User: How can a nanobody grip a site that mixes oily side chains, charged groups and exposed backbone, each needing a different partner? The target is an antibiotic biosynthesis monooxygenase from Actinomadura.

Target sequence: MQKINIVRYQARPERADENQRLIEDVMAELGRDDPGGVRYAAFRLDGDTFLHIVVSEDGRDVLPSVPAFQEFQRELGDRLVPGTLSRTPAAQVGAYGFAAAEAAATAG

Starting nanobody: QLQLVESGGGLVQAGGSLRLSCTASGSVTSMGWFRQGPGKEREFVAYIYVRTGEIYYADSVKGRFTISRDNAKNTLYLQMNSLKSEDTAVYYCAALDGFFPFRNVWGKGTRVTVSS

Predicted complex (target, then binder):
């Protein structure tokens, strides 16, 4: 059973670029190590707002063990605008276009 | 599991003072005060960034409210002076959990009523 959490927060303007860089480091490390057990996307919206979609496979908690994620999380509280963080469980009701790259890879 | 317990609310005359306290039961990375007045949305009051010690206030309370922290007691304070009727609200302590990713924790709130 997968668990999906939608996370939204606003970063302080002076810390937003740093917040993005730390997320990019997480994505690069995940790409290199390819640990499985998680699907993860992050978006930067207008107004220095960030949206994370984290999908965890049942019984797995991959991100806390990733060094780059530990660095991202270490000072996250100092980068946020107070009171803007929400973390909401969600159910997936559909997806389109996310599997297209995988289909192309298996065609070869 | 991280818990936040507020205290110090009550009834006070306009121009008076109150001191609110919030004790955290575990590790936090940031702490602050928010309030919700009757029929209003919850709004920011004051915040302290724990690692750097930076302090930030809403414009409506600058010069009247002072936030401080006692590290030994893991307790956040809000000294409220020169209280006005528009300060009437339930005051909530909030913190970012030090262990669980993306977890914002809120206290149950403490009521402040400012009579004119």
């Amino acid at each position: 059973m997968q668990k999906i959490n939608i996370v939204r927060y606003q970063a302080r303007p002076e810390r937003a670029d740093e917040n993005q860089r730390l997320i990019e480091d997480v994505m690069a490390e995940l790409g290199r190590d390819d640990p499985g057990g998680v699907r993860y996307a992050a978006f930067r919206l207008d107004g220095d707002t960030f949206l994370h979609i984290v999908v965890s496979e049942d019984g797995r908690d991959v991100l806390p063990s990733v060094p780059a994620f530990q660095e991202f999380q270490r000072e996250l509280g100092d980068r946020l605008v107070p009171g803007t963080l929400s973390r909401t469980p969600a159910a997936q009701v559909g997806a389109y276009g996310f599997a297209a790259a995988e289909a192309a890879a298996t065609a070869g | 599991q991280l818990q936040l317990v507020e205290s110090g609310g009550g009834l006070v005359q306009a121009g008076g003072s109150l001191r609110l306290s919030c004790t955290a039961s575990g590790s936090v990375t940031s702490m602050g005060w928010f309030r919700q007045g009757p029929g209003k949305e919850r709004e920011f009051v004051a915040y302290i960034y724990v690692r750097t010690g930076e302090i930030y206030y809403a414009d409506s309370v600058k010069g009247r409210f002072t936030i401080s922290r006692d590290n030994a007691k893991n307790t956040l304070y809000l000294q409220m002076n020169s209280l006005k009727s528009e300060d009437t609200a339930v005051y909530y302590c909030a913190a970012l959990d030090g262990f669980f990713p993306f977890r914002n924790v809120w206290g149950k709130g403490t009521r402040v009523t400012v009579s004119s």

Model: It has to cover nonpolar surface while satisfying the polar groups it takes out of water. All structures and binding effects here are computed, and only experiments could confirm them. Numbering runs sequentially along each chain, without an antibody scheme. Substitutions are always in the binder, and each variant is compared with the baseline, the best design so far.

User: What happens with tyrosine 49 to phenylalanine and phenylalanine 102 to serine?

Model: Tyr49 lies against target Gly77 and Asp78 and hydrogen-bonds to the Leu80 backbone. Phe102 sits among target Val7, His52, Phe69, Phe72 and Leu76. This variant is expected to be a much weaker binder. No reliable binding arrangement emerges, plausibly because serine leaves that largely hydrophobic pocket empty.

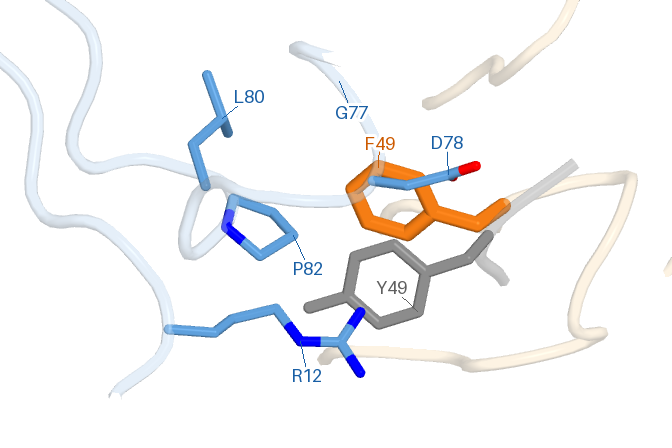
Tyrosine 49 to phenylalanine near target Gly77, Asp78 and Leu80, with the old side chain gray, the new one orange and target residues blue. Each close-up shows one of several predicted models, with close polar atoms joined by dashes; the description keeps to bonds found in a majority of the models.

User: And tyrosine 49 to phenylalanine with arginine 51 to lysine?

Model: Tyr49 has the same contacts, while Arg51 forms salt bridges with target Glu75 and Asp78. The pair is expected to hurt. The binder's placement is uncertain, and since the ring and the charge both survive, the cause is unclear.

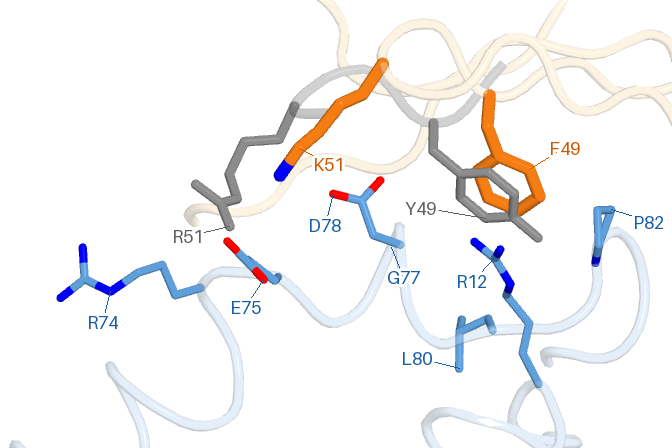
Tyrosine 49 to phenylalanine and arginine 51 to lysine near target Glu75 and Asp78.

User: What about tyrosine 47 to glutamine and tyrosine 49 to arginine?

Model: Tyr47 rests on target Pro82, and Tyr49 on target Gly77 and Asp78. Much weaker binding is expected, with no dependable model of the complex. Removing both rings probably costs broad packing surfaces.

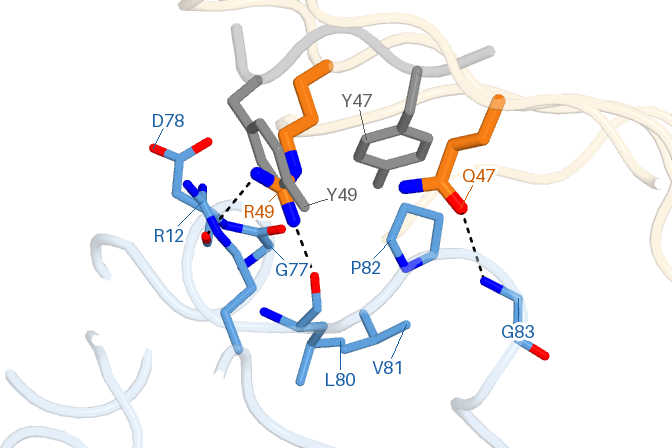
Tyrosine 47 to glutamine and tyrosine 49 to arginine near target Asp78 and Pro82.

User: How do glycine 98 to serine and asparagine 104 to glutamate fare?

Model: Gly98 has no lasting contact, and Asn104 grazes target Leu85. These substitutions are expected to help, and both enter the baseline. Glu104 packs against Leu85, while Ser98 brushes target Gln73. Elsewhere, binder Leu96 reaches target Leu80, binder Phe102 adds target Tyr9, and the backbone of binder Phe100 hydrogen-bonds to Gln73. The whole loop may sit better, though neither change can be credited alone.

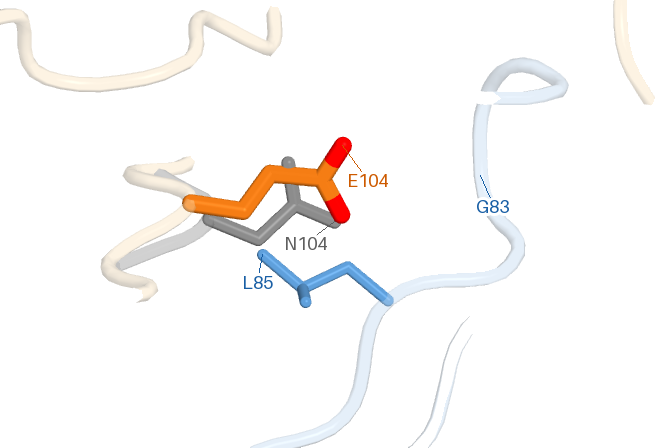
Asparagine 104 to glutamate beside target Gly83 and Leu85.

User: What of proline 101 to glycine with phenylalanine 102 to tryptophan?

Model: Pro101 touches target Pro64 and Phe69, and Phe102 fills the pocket. Predicted binding is about the same, so the baseline stays. Trp102 trades target Tyr9 for Val54, and Gly101 takes over the backbone bond to target Gln73. Binder Phe44 and Leu96 lose some packing, so gains and losses may cancel.

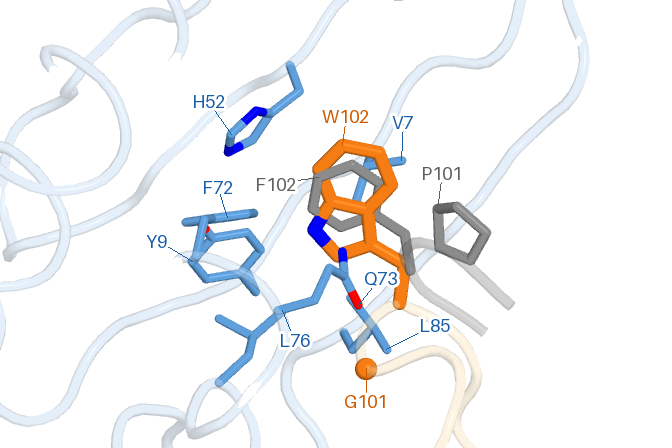
Proline 101 to glycine and phenylalanine 102 to tryptophan near target His52, Phe72 and Gln73.

User: And tyrosine 49 to aspartate with proline 101 to leucine?

Model: In this baseline Tyr49 also contacts target Arg12 and Pro82, while Pro101 still meets target Pro64 and Phe69. The variant is expected to be a far weaker binder and cannot be placed reliably. Aspartate may be repelled by target Asp78, and leucine may disturb the binder loop.

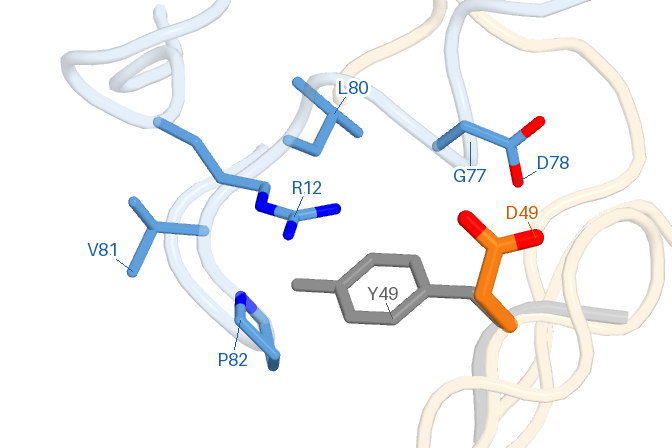
Tyrosine 49 to aspartate, overlaid on the baseline's pose, near target Arg12 and Asp78.

User: What comes of aspartate 97 to isoleucine and phenylalanine 100 to glycine?

Model: Asp97 skims target Gln73, to which the Phe100 backbone bonds. This combination is expected to hurt. Gly100 keeps the bond, but Ile97 finds no stable partner, and binder Phe34 and Leu96 lose target Pro82 and Leu80, respectively. A looser loop could be responsible.

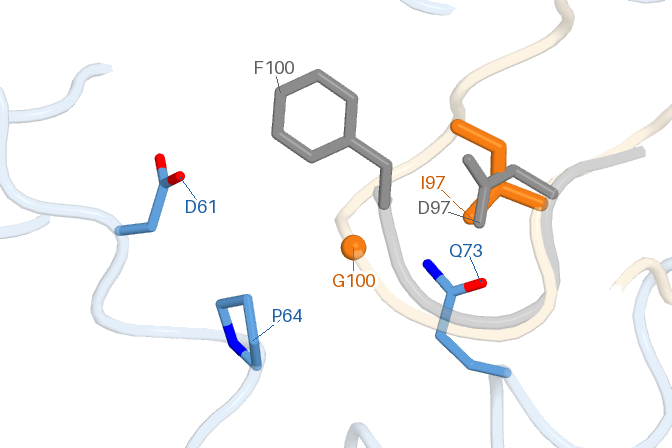
Aspartate 97 to isoleucine and phenylalanine 100 to glycine near target Pro64 and Gln73.

User: How about leucine 96 to tryptophan and phenylalanine 100 to asparagine?

Model: Leu96 nestles against target Leu76 and Leu80, and Phe100 makes that backbone bond. Binding is expected to be much weaker, and no clear pose is predicted. Tryptophan may be too bulky here, although asparagine could contribute.

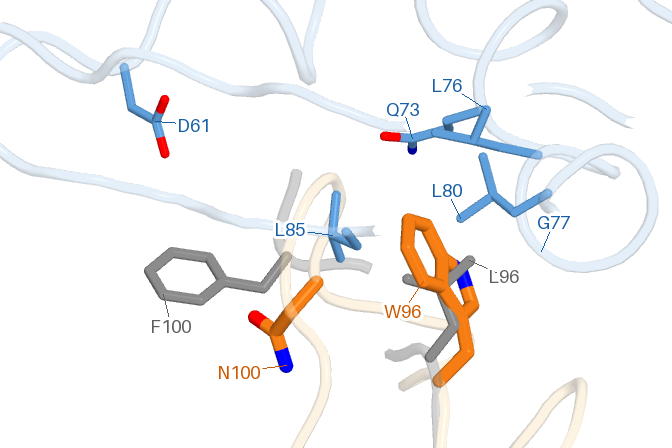
Leucine 96 to tryptophan and phenylalanine 100 to asparagine near target Gln73, Leu76 and Leu80.

User: What does tyrosine 49 to phenylalanine do alongside glutamate 54 to serine?

Model: Tyr49 bonds to the target's Leu80 backbone, and Glu54 pairs with target Arg12. Little change is expected, and neither substitution is kept. Both polar links disappear and Ser54 only grazes target Asp78, but Phe49 lies against target Glu75, Gly77 and Asp78. The ring seems to matter more than its hydroxyl.

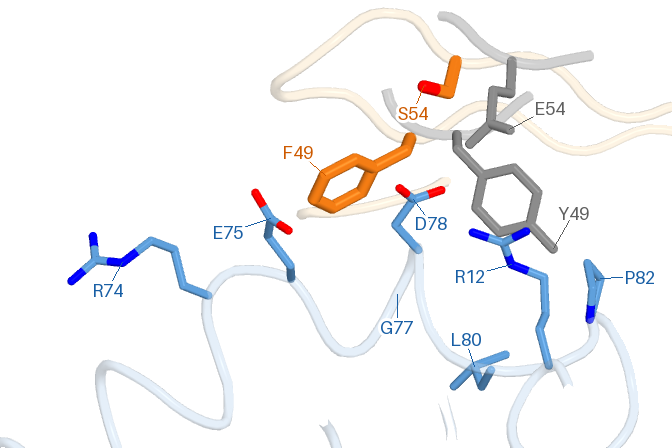
Tyrosine 49 to phenylalanine and glutamate 54 to serine near target Arg12, Asp78 and Leu80.

User: And tyrosine 56 to asparagine with proline 101 to alanine?

Model: Tyr56 leans on target Arg12 and hydrogen-bonds to it, while Pro101 spans target Pro64 and Phe69. The result is expected to be a weaker binder. Asn56 makes no lasting contact and Ala101 retains only Phe69, so either smaller side chain could explain the loss.

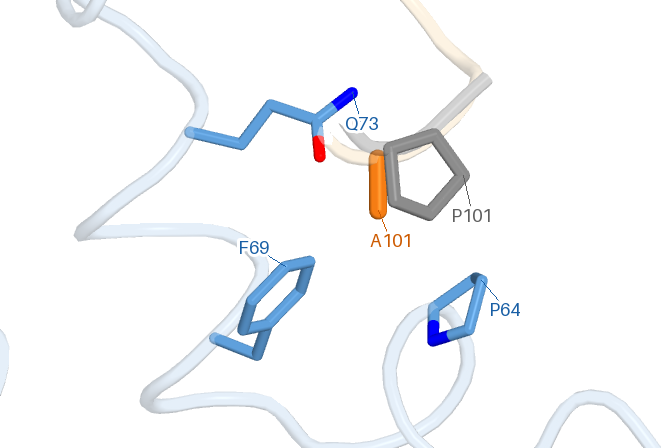
Proline 101 to alanine beside target Pro64 and Phe69.

User: What about tyrosine 49 to phenylalanine with arginine 51 to glutamate?

Model: Tyr49 covers its usual patch, and Arg51 now lies against target Arg74, Glu75 and Asp78. The expected effect is roughly neutral, leaving the baseline in place. Phe49 keeps target Gly77 and Asp78. Glu51 forms a salt bridge with Arg74 but approaches Glu75, suggesting that either charge meets both attraction and repulsion here.

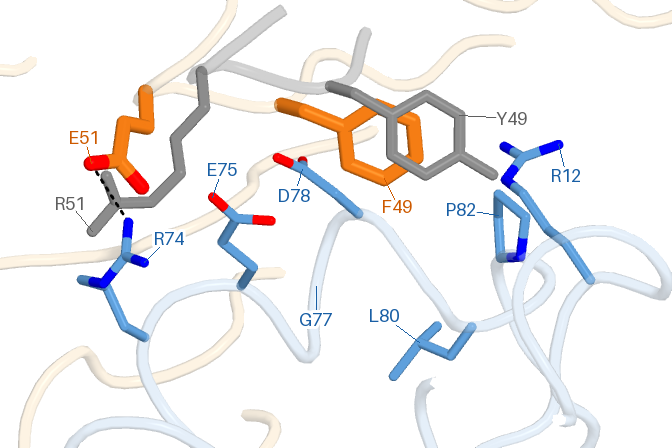
Tyrosine 49 to phenylalanine and arginine 51 to glutamate near target Arg74, Glu75 and Asp78.

User: How do serine 30 to tyrosine and phenylalanine 99 to serine compare?

Model: Ser30 contacts target Gly77, and Phe99 just brushes target Gln73. This variant is expected to be a much stronger binder and becomes the baseline. Tyr30 stretches across target Gly77, Leu80 and Pro82, while Ser99 has no regular partner. Binder Phe102 gains target Leu85, though some other contacts lapse, including binder Phe100's backbone bond. The new ring's coverage is a likely reason, but its effect is not isolated.

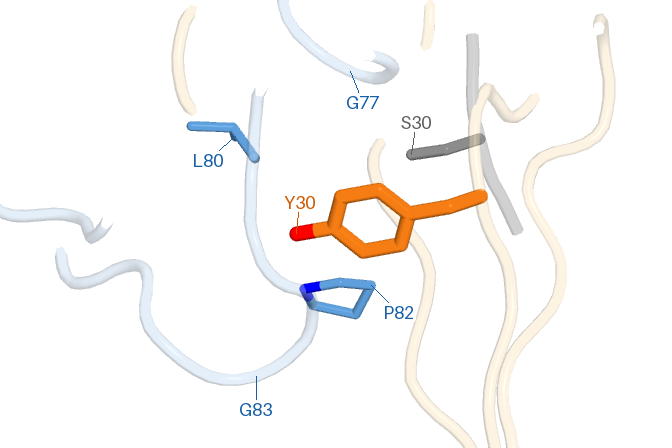
Serine 30 to tyrosine beside target Gly77, Leu80 and Pro82.

User: And tyrosine 30 to leucine with tyrosine 47 to phenylalanine?

Model: Both tyrosines touch target Pro82, with Tyr30 also covering target Gly77 and Leu80. The pair is expected to hurt badly. Each replacement holds only Pro82, while binder Phe34 loses that residue and binder Glu104 loses target Gly83. Leucine's shorter reach is a plausible cause, though the missing hydroxyl at 47 may also count.

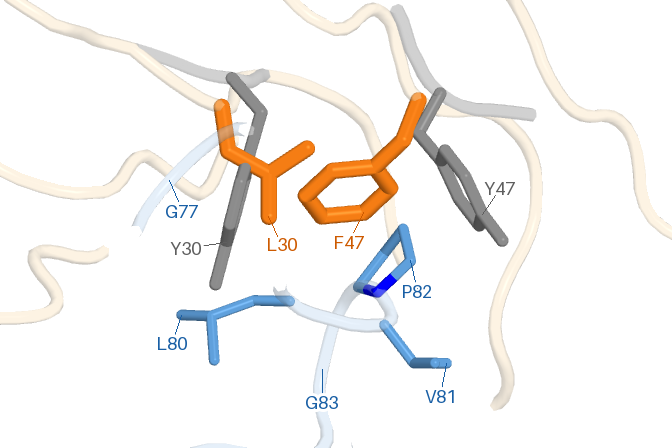
Tyrosine 30 to leucine and tyrosine 47 to phenylalanine near target Gly77, Leu80 and Pro82.

User: What follows from arginine 51 to histidine and phenylalanine 102 to tryptophan?

Model: Arg51 bridges target Glu75 and Asp78 but sits near the like-charged Arg15, and Phe102 occupies the pocket. Expected binding hardly moves, so the baseline stands. His51 has no persistent contact, while Trp102 gains target Val54 and Phe69 and drops Leu76. The salt bridges may be dispensable, or the larger ring may offset their loss.

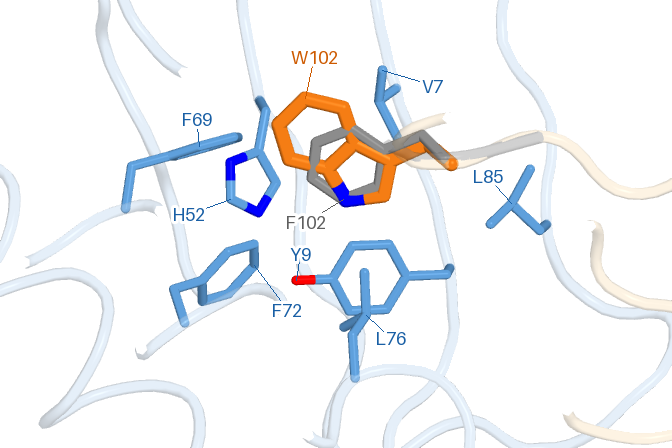
Phenylalanine 102 to tryptophan among target Val7, His52, Phe69 and Phe72.

User: And tyrosine 49 to glutamate with phenylalanine 102 to tryptophan?

Model: Tyr49 engages target Arg12, Gly77, Asp78, Leu80 and Pro82, with Phe102 again in the pocket. Here a much weaker binder is expected. Trp102 stays well surrounded, but Glu49 touches only the negatively charged Asp78. Since tryptophan is tolerated in other pairings, lost packing and repulsion at 49 are the likelier explanation.

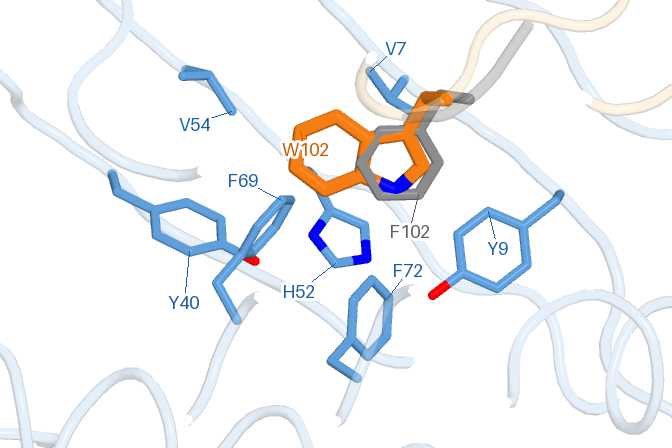
Phenylalanine 102 to tryptophan among target Tyr9, His52, Val54 and Phe72.

User: What about threonine 29 to glycine and phenylalanine 100 to tyrosine?

Model: Thr29 lightly touches target Gly77, and Phe100 now has no consistent partner. The substitutions are expected to help, and both are kept. Gly29 makes no lasting contact, while Tyr100 lies against target Arg87 and hydrogen-bonds to it. Binder Phe102 also regains target Phe69. Tyrosine plausibly suits arginine by offering a flat face and a hydroxyl, although glycine may contribute indirectly.

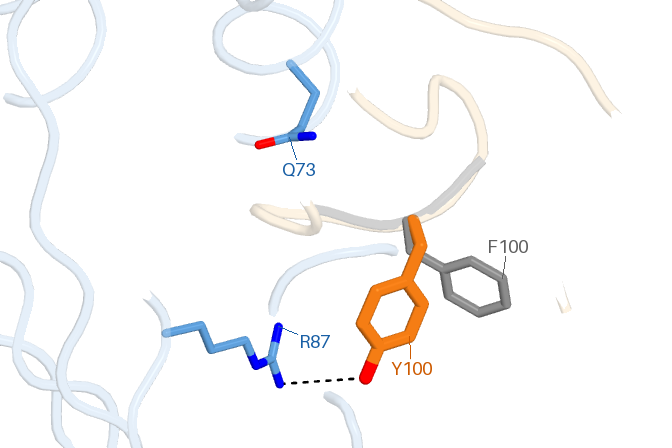
Phenylalanine 100 to tyrosine near target Gln73 and Arg87.

User: Which design is best overall?

Model: The current baseline, which carries Gly29, Tyr30, Ser98, Ser99, Tyr100 and Glu104. Its interface is confidently predicted, and it is expected to be a much stronger binder than the start.

Its sequence: QLQLVESGGGLVQAGGSLRLSCTASGSVGYMGWFRQGPGKEREFVAYIYVRTGEIYYADSVKGRFTISRDNAKNTLYLQMNSLKSEDTAVYYCAALDSSYPFREVWGKGTRVTVSS

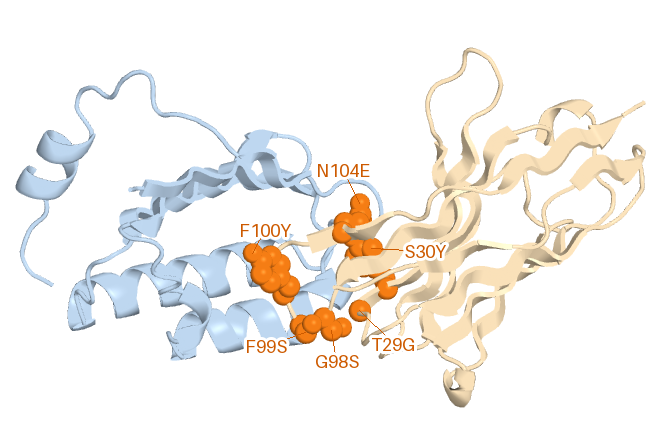
The whole final complex, with the target pale blue, the binder pale orange and side chains that differ from the start as orange spheres.

User: So what does this target want from a binder?

Model: The predictions favor aromatic packing in two areas. Binder position 102 takes a large ring, phenylalanine or apparently tryptophan, in the pocket around target Val7, His52 and Phe72. Binder Tyr30, Phe34, Tyr47 and Tyr49, assisted by Leu96, cover the target stretch from Gly77 to Gly83, and phenylalanine can serve at 49 in some pairings.

Around these, the favored binder residues are Tyr100 against target Arg87, Pro101 against target Phe69, Tyr56 bonded to target Arg12, and Glu104, which lies on target Leu85 and bonds to the Gly83 backbone. Salt bridges from binder positions 51 and 54 appear more negotiable.

Because substitutions come in pairs, single-position lessons remain inferences. Still, the predictions argue against a charge at 49, a small polar residue at 102, extra bulk at 96, and removing the ring at 30 or 100.